Interviewer: What is the target, and where does the binder sit?

Designer: It is drebrin-like protein from mosquitoes (Culicidae), possibly just one domain. A 63-residue minibinder lays two helices across a site built from helices, loops and a short stretch of strand. Every structure and outcome here is computed rather than measured.

Interviewer: The target sequence is: MSIDLQKNRDSIVSAWKSVVDTKSSTNWALFTYEGQTNVLKVQETGEDGIAELAAELNSGKLQYGFVRVDNRETGIAKFVFINWQGEGAPTARKGTCAKHVRDVTNLLKGAHITVHATTEDDVEEARILEKLQKVVVNDFKVKDYSQANGRLSFFVFN

The starting binder is: SAEKERELQEFLPFAADFFDNMYDALGGGRRSRSRRRLSAEEIEMDIELFNWRFDQIMNFLAQ

Folding the sequences together gives this model.
């Protein structure tokens, strides 16, 4: 059964806009389903980065995160999409919600990487930052510096 | 620098995709029948994201 992104669309888009706007203090948004339905809603937004978002993840829930990571040296923000499937969530819900991920990422655009997470260790800030850096290093290892390639289109989750 | 080149190479495909989407939204080409027309909201979201990333990369390249 397909995800409902229409009922709460205004609030979902507003939360996304707040995170994308680097002049905004908001740097993460967390989304969850209403009860056991396929209706997505905003759960919460915040200003204190990946660690604050991770504290709001629930082992019994299916949740999505959108996080801004600022870089003071470059001034270039990077975005992370988190697909959270809590280990205690009903197995049938995990299967159903796995089919929704593309629809969610098509709406919540701009992520440089997607992180699939089932445990708190998967969303540890240092590990997420390492994954974000590794994508850039992997492109460098290809040794094809003269070709423009679609590096952003190669952001995939593991 | 190598870092500036890496950031530019990440930005270029993103920008190309943005301009392709805007061309389709303005009715400039024959789009796939399966692609849904972008709403004014979706166009605004794409424009905001592009403007943010463009400003950031231009500021960084100027350093």
């Amino acid at each position: 059964m397909s995800i409902d992104l229409q009922k709460n669309r205004d609030s979902i888009v507003s939360a996304w806009k707040s995170v994308v706007d680097t002049k905004s203090s908001t740097n993460w948004a967390l989304f969850t389903y209403e009860g056991q339905t396929n209706v997505l809603k905003v759960q919460e937004t915040g200003e204190d980065g990946i660690a604050e978002l991770a504290a709001e993840l629930n082992s019994g829930k299916l949740q999505y995160g959108f996080v801004r990571v600022d870089n003071r040296e470059t001034g270039i923000a990077k975005f992370v999409f988190i697909n959270w499937q809590g280990e205690g969530a009903p197995t049938a819900r995990k299967g159903t919600c796995a089919k929704h991920v593309r629809d969610v990422t098509n709406l919540l655009k701009g992520a440089h990487i997607t992180v699939h997470a089932t445990t708190e260790d998967d969303v540890e800030e240092a590990r997420i930052l390492e994954k974000l850096q590794k994508v850039v290093v992997n492109d460098f290892k290809v040794k094809d510096y003269s070709q423009a390639n679609g590096r952003l289109s190669f952001f995939v989750f593991n | 620098s190598a870092e500036k080149e890496r950031e530019l190479q990440e930005f270029l495909p993103f920008a190309a995709d943005f301009f392709d989407n805007m061309y389709d939204a303005l009715g400039g080409g024959r789009r796939s029948r399966s692609r849904r027309r972008l709403s004014a909201e979706e166009i605004e979201m794409d424009i905001e994201l592009f403007n943010w990333r463009f400003d950031q990369i231009m500021n960084f390249l100027a350093q």

What touches what?

Designer: On binder helix 2, M45, L49 and W52 cover the target's hydrophobic V13, W16 and V20, while nearby acidic residues pair with target R9 and K109. Binder helix 1 reaches target I76 and K78.

Interviewer: In the first trial, how is the E42D, M45P, R53M variant predicted to bind compared with the start?

Designer: Much more weakly, with no reliable pose. Originally, binder E42 pairs with target R9, M45 rests on target V13 and W16, and R53 hydrogen-bonds to target H112. Proline may disrupt helix 2, but its effect can't be separated from the others. The start remains the current lead.

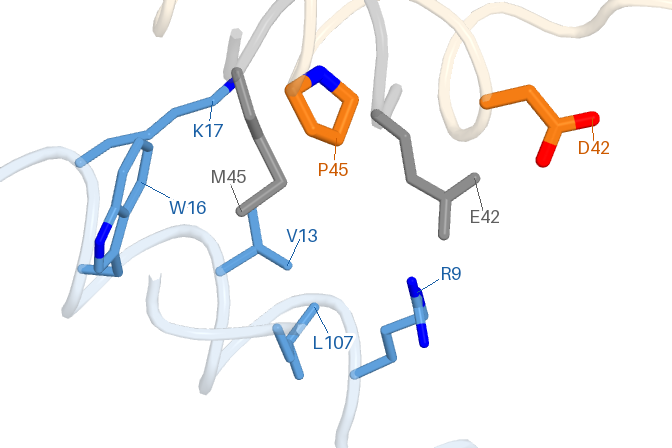
M45P and E42D on the earlier pose near target R9, V13 and W16, with old side chains gray, new ones orange and target residues blue. In every panel, a dashed line is a polar contact in that particular model; the description keeps to bonds found in a majority of the models.

Interviewer: True or false: E10R, E48K and I57T together loosen predicted binding.

Designer: True, greatly, and the binder's placement becomes uncertain. Binder E10 normally forms a salt bridge with target K78, and E48 lies against target K17, so both reversals could put positive charge beside a lysine. Binder I57 only grazes target I76.

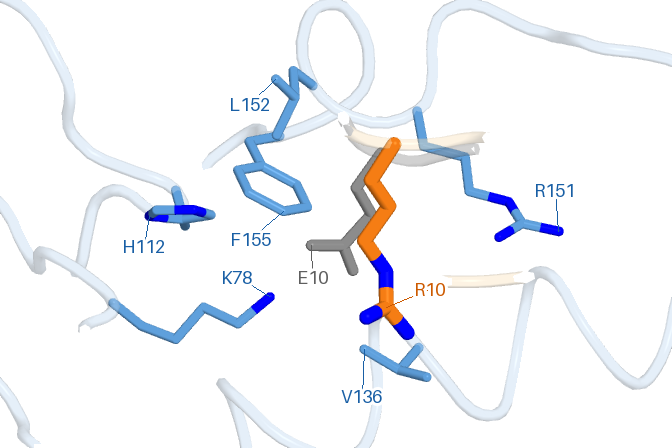
E10R on the earlier pose, near target K78 and H112.

Interviewer: Do R6L, E7D and Q56E make a better binder?

Designer: No, a far worse one in prediction, without a dependable pose. In the current lead, R6 touches target V136, E7 meets target I76 and K78, and Q56 hydrogen-bonds to the backbone of target A77. Aspartate shortens the reach and glutamate lacks glutamine's hydrogen-bond donor; either might matter.

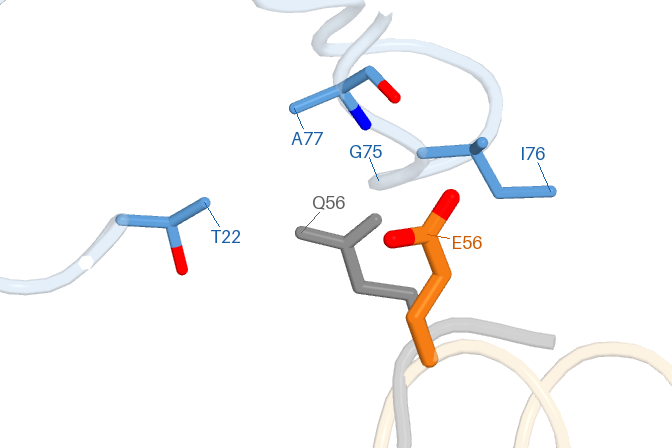
Q56E on the earlier pose, near target I76 and A77.

Interviewer: Any binding penalty from L49Y?

Designer: Yes, a predicted penalty. Binder L49 nestles among target W16, V20, K109 and G110. Tyrosine is larger and carries a polar hydroxyl, so it may fit poorly, though the pose is too uncertain to show how.

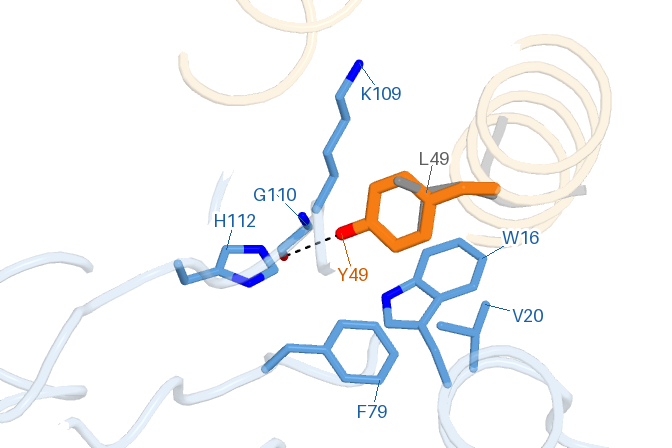
L49Y amid target W16, V20, K109 and G110.

Interviewer: Describe how the R33S, D46E, E48F variant compares with the current lead.

Designer: It is predicted to bind much more tightly and becomes the current lead. The pose shifts, and where binder E48 touches only target K17, F48 lies against W16, K17 and V20. Covering that hydrophobic surface with a ring is a plausible explanation, although no substitution is isolated. Binder E46 keeps aspartate's salt bridge to target K109, and loop position 33 makes no lasting contact either way.

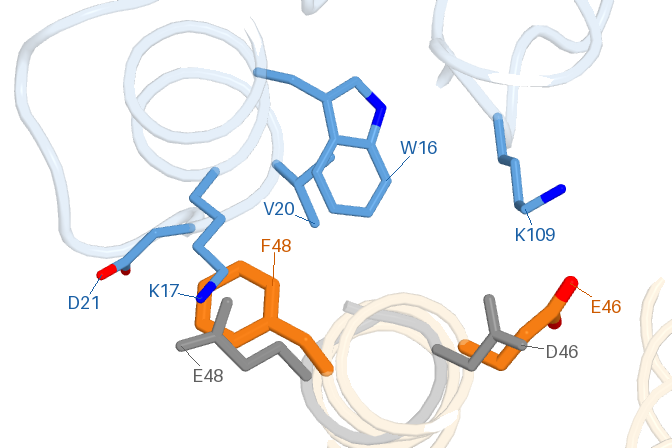
E48F and D46E with target W16, K17, V20 and K109.

Interviewer: True or false: the E7I variant is expected to bind less tightly than this lead.

Designer: True, far less, with no settled pose. Binder E7 both leans on target I76 and pairs with target K78. Isoleucine could supply packing but no charge, which suggests the salt bridge matters.

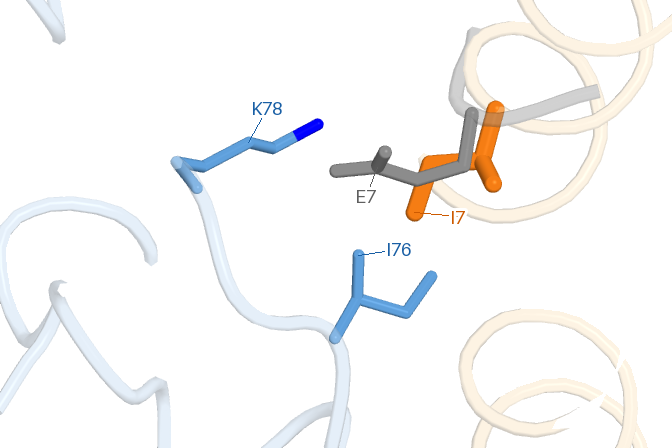
E7I on the earlier pose, beside target I76 and K78.

Interviewer: Do M45Y, F48Y and W52K improve the binder?

Designer: No, predicted binding is far worse, and no trustworthy pose emerges. These helix 2 residues together cover target V13, W16, V20 and L107. Two hydroxyls and a charge probably suit that greasy surface poorly, but the blame can't be divided.

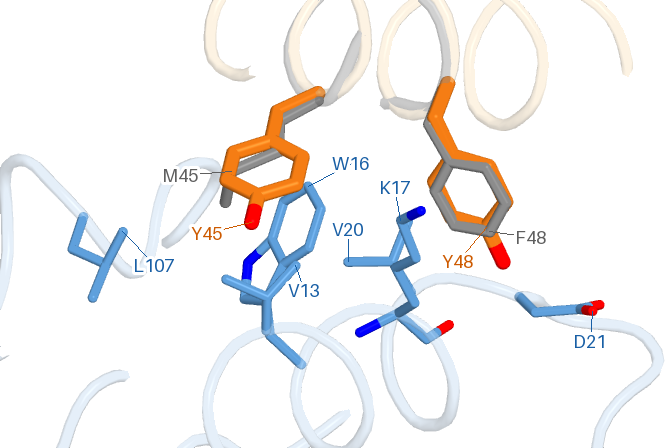
M45Y and F48Y on the earlier pose, near target V13, W16 and V20.

Interviewer: Any penalty from L49V, R53L and F60A?

Designer: Yes, a large predicted one, leaving the placement unresolved. The substitutions shrink binder L49 against target W16 and V20, remove the group that hydrogen-bonds to target H112, and take the ring off target T74 and I76. Any of these could contribute.

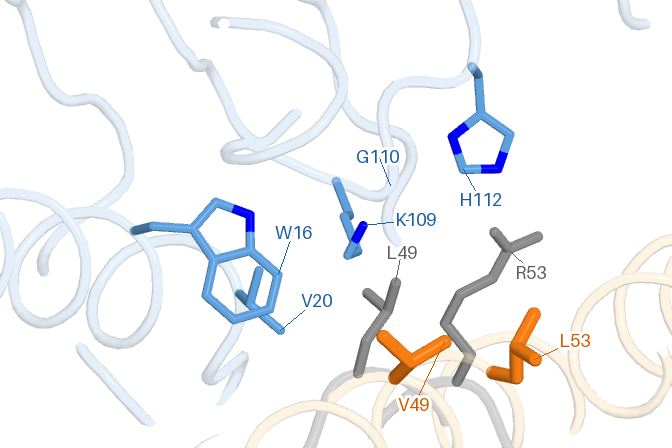
L49V and R53L on the earlier pose, near target W16, V20 and H112.

Interviewer: How does the Q9I variant compare with the current lead?

Designer: It is predicted to bind more weakly. Neither side chain at this helix 1 position holds a steady contact. The pose shifts, and binder Q56 trades a hydrogen bond to target T22 for packing against target A77, but the contacts offer no clear explanation.

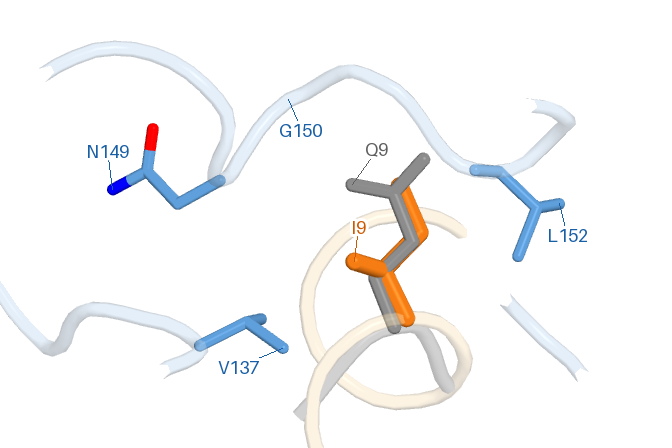
Q9I near target V137 and L152, with the old binder laid onto the new pose.

Interviewer: True or false: E7T weakens predicted binding.

Designer: True, severely, and the pose is unreliable. Threonine is polar, but short and uncharged, so it can't replace the salt bridge to target K78. Like isoleucine, it also branches near the backbone, which may strain helix 1.

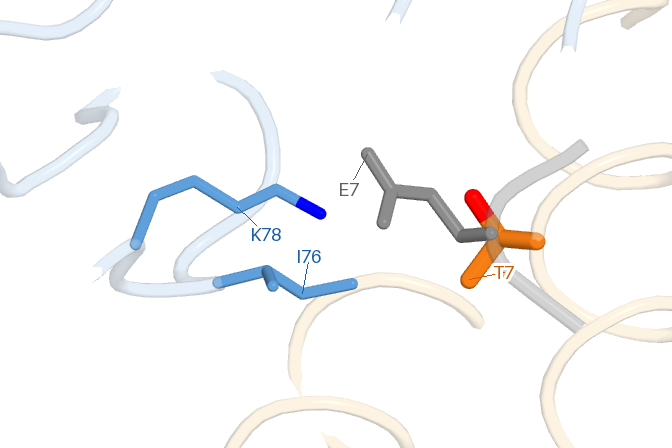
E7T on the earlier pose, beside target I76 and K78.

Interviewer: Does E46P make this a better binder?

Designer: No, a much worse one, as modelled. Proline still touches target K109, but the salt bridge disappears and the pose moves. Proline also lacks the backbone hydrogen that helices use for bonding, so both charge and shape may contribute.

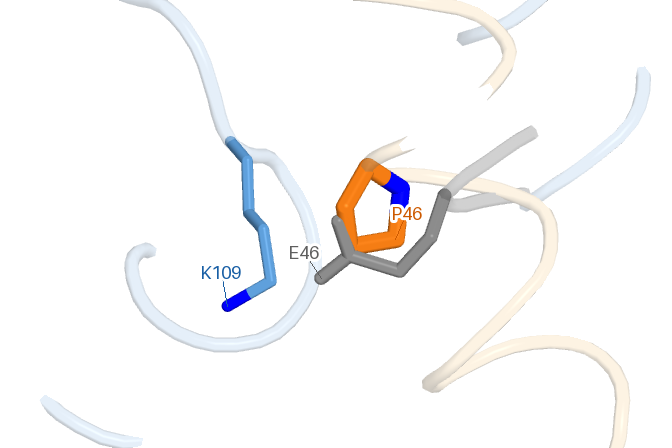
E46P beside target K109.

Interviewer: Any cost to A2F, I57W and F60S?

Designer: Yes, a heavy predicted cost, with no convincing pose. Binder A2 has no stable contact, I57 just brushes target I76, and F60 rests on target T74 and I76. Serine would give up that ring's packing, and the added aromatics apparently don't compensate, or do harm themselves.

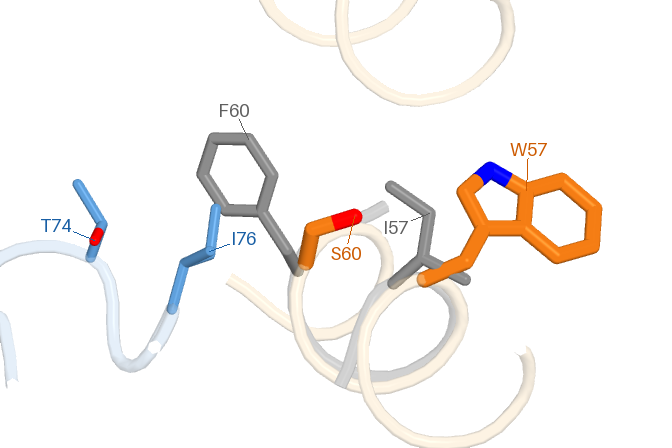
F60S and I57W with target T74 and I76.

Interviewer: Describe binding for the R6Y, E46D, R53F variant.

Designer: It is computed to be much weaker than the current lead's, and the new contacts are uncertain. In the lead, R6 lies against target V136 and F140, E46 pairs with target K109, and R53 hydrogen-bonds to target H112. Aspartate makes that same salt bridge in the starting design, so the aromatics seem likelier causes.

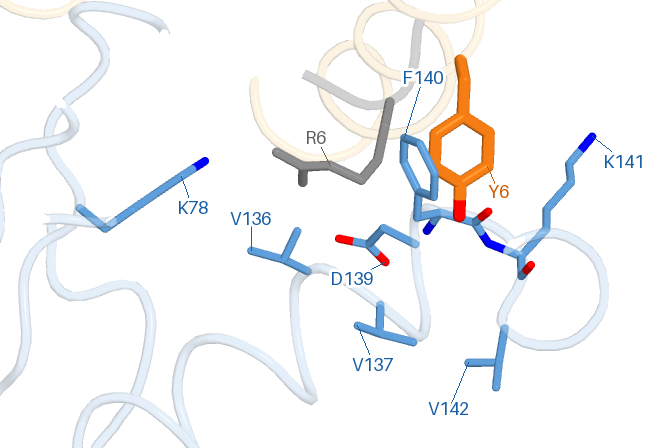
R6Y on the earlier pose, near target V136 and F140.

Interviewer: True or false: the E44K variant is predicted to bind less tightly.

Designer: True. E44, on binder helix 2, forms a salt bridge with target K17, whereas lysine finds no steady partner. The pose also shifts, bringing binder E3 near the like-charged target E73. Both changes could be unfavorable.

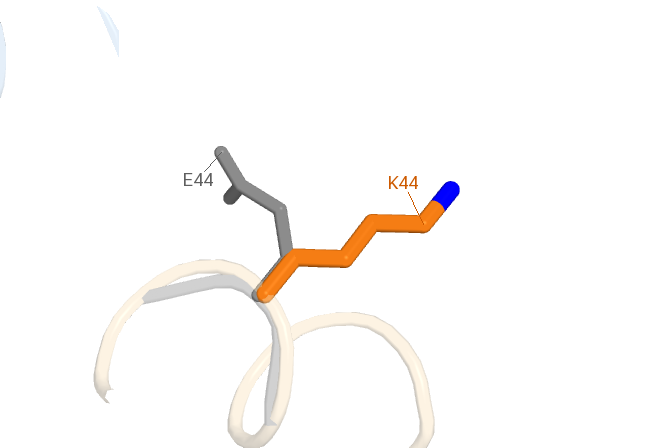
E44K with the old binder laid onto the new pose and no target residue close enough to draw.

Interviewer: Does R53F alone make a better binder?

Designer: No, the prediction is far worse, with no secure placement. Phenylalanine can't reproduce arginine's hydrogen bond to target H112, so this spot seems to need a long polar side chain. That loss could also account for the earlier triple containing R53F.

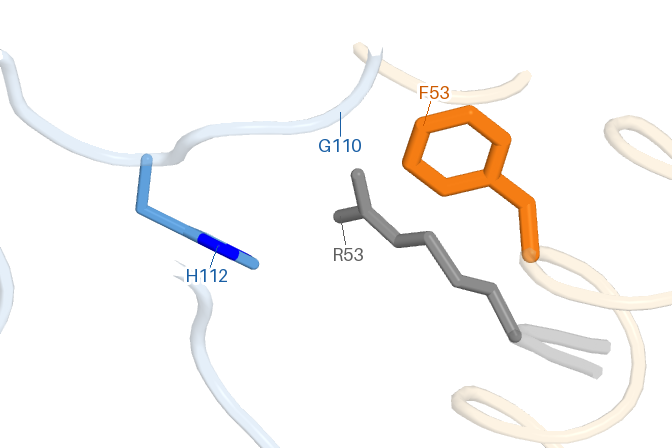
R53F on the earlier pose, near target G110 and H112.

Interviewer: Any binding penalty from W52V?

Designer: None; it's a predicted bonus, and this variant becomes the current lead. Tryptophan touches target V20, D21 and K23, while valine keeps only V20. As the pose shifts, binder F48 reaches target D21, E3 meets target T74, and E10 hydrogen-bonds to target H112, although Q56 loses its bond to target T22. The smaller side chain may let both helices settle more favorably.

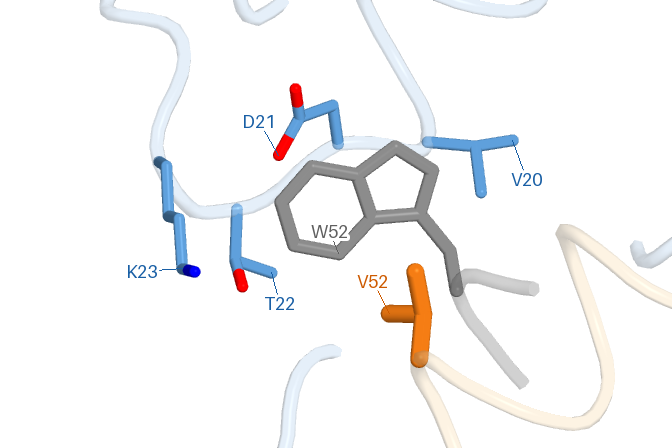
W52V with target V20, D21, T22 and K23.

Interviewer: How does the L49W variant bind compared with that lead?

Designer: Much more weakly, by prediction. Tryptophan keeps leucine's contacts with target W16, V20 and G110, and exchanges K109 for F79. But the pose moves, taking binder E3 off target T74 and binder F48 off target D21. As with tyrosine, the ring may be too bulky here.

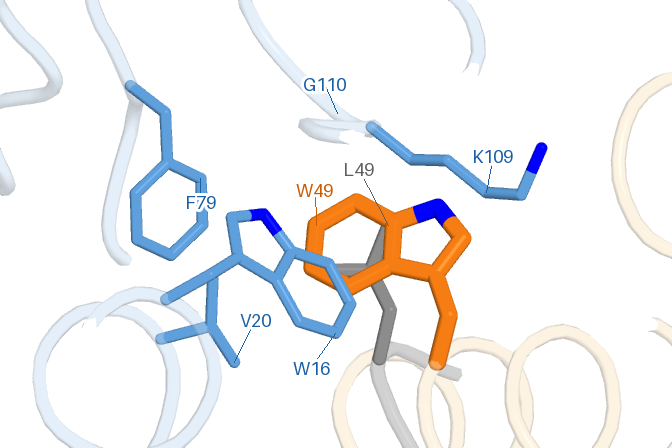
L49W amid target W16, V20, F79 and K109.

Interviewer: True or false: S1N, R6K and N59S together loosen binding.

Designer: False; predicted binding is roughly equal, so the current lead stays. In this lead R6 has no steady contact, whereas K6 reaches target V136 and F140. Binder E3 leaves target T74 and E10 loses its bond to target H112, perhaps offsetting that gain. Binder positions 1 and 59 have no regular partner before or after.

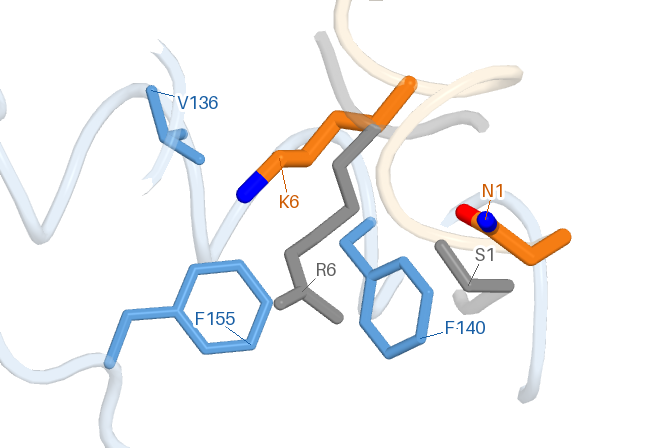
R6K and S1N with target V136, F140 and F155.

Interviewer: Does Q9N make a better binder?

Designer: No, it's about the same in prediction and isn't kept. Unlike glutamine, asparagine touches target F140, but the pose shifts and binder R53 loses its hydrogen bond to target H112. That bond alone therefore may not explain arginine's value.

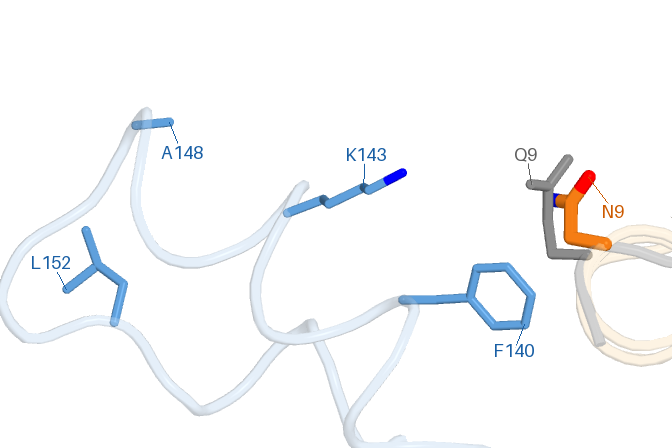
Q9N near target F140, K143, A148 and L152.

Interviewer: Which design is best overall?

Designer: The one carrying R33S, D46E, E48F and W52V, with a confidently modelled interface and far better predicted binding than the start. Its sequence is: SAEKERELQEFLPFAADFFDNMYDALGGGRRSSSRRRLSAEEIEMEIFLFNVRFDQIMNFLAQ

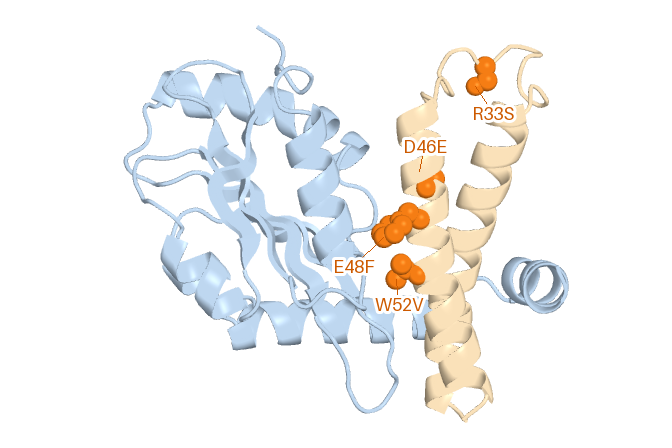
The final complex, with the target pale blue, the binder pale orange and side chains that differ from the start as orange spheres.

Interviewer: What does this target want from a binder?

Designer: The predictions favor a hydrophobic face on helix 2, with M45, F48, L49 and V52 covering the patch around target W16 and V20. Size matters: leucine is preferred to tyrosine or tryptophan at 49, and valine to tryptophan at 52. Farther along, binder Q56 bonds to the backbone of target A77 and F60 covers target T74 and I76, though these two, like positions 45 and 48, change only in combinations.

Around that face, the predictions favor acidic side chains opposite the target's lysines: E7 and E10 for K78, E44 for K17, and E46 for K109. They also favor keeping binder R53 beside target H112. They argue against removing or reversing those charges, putting proline in helix 2, or assuming that a bigger side chain will fit better.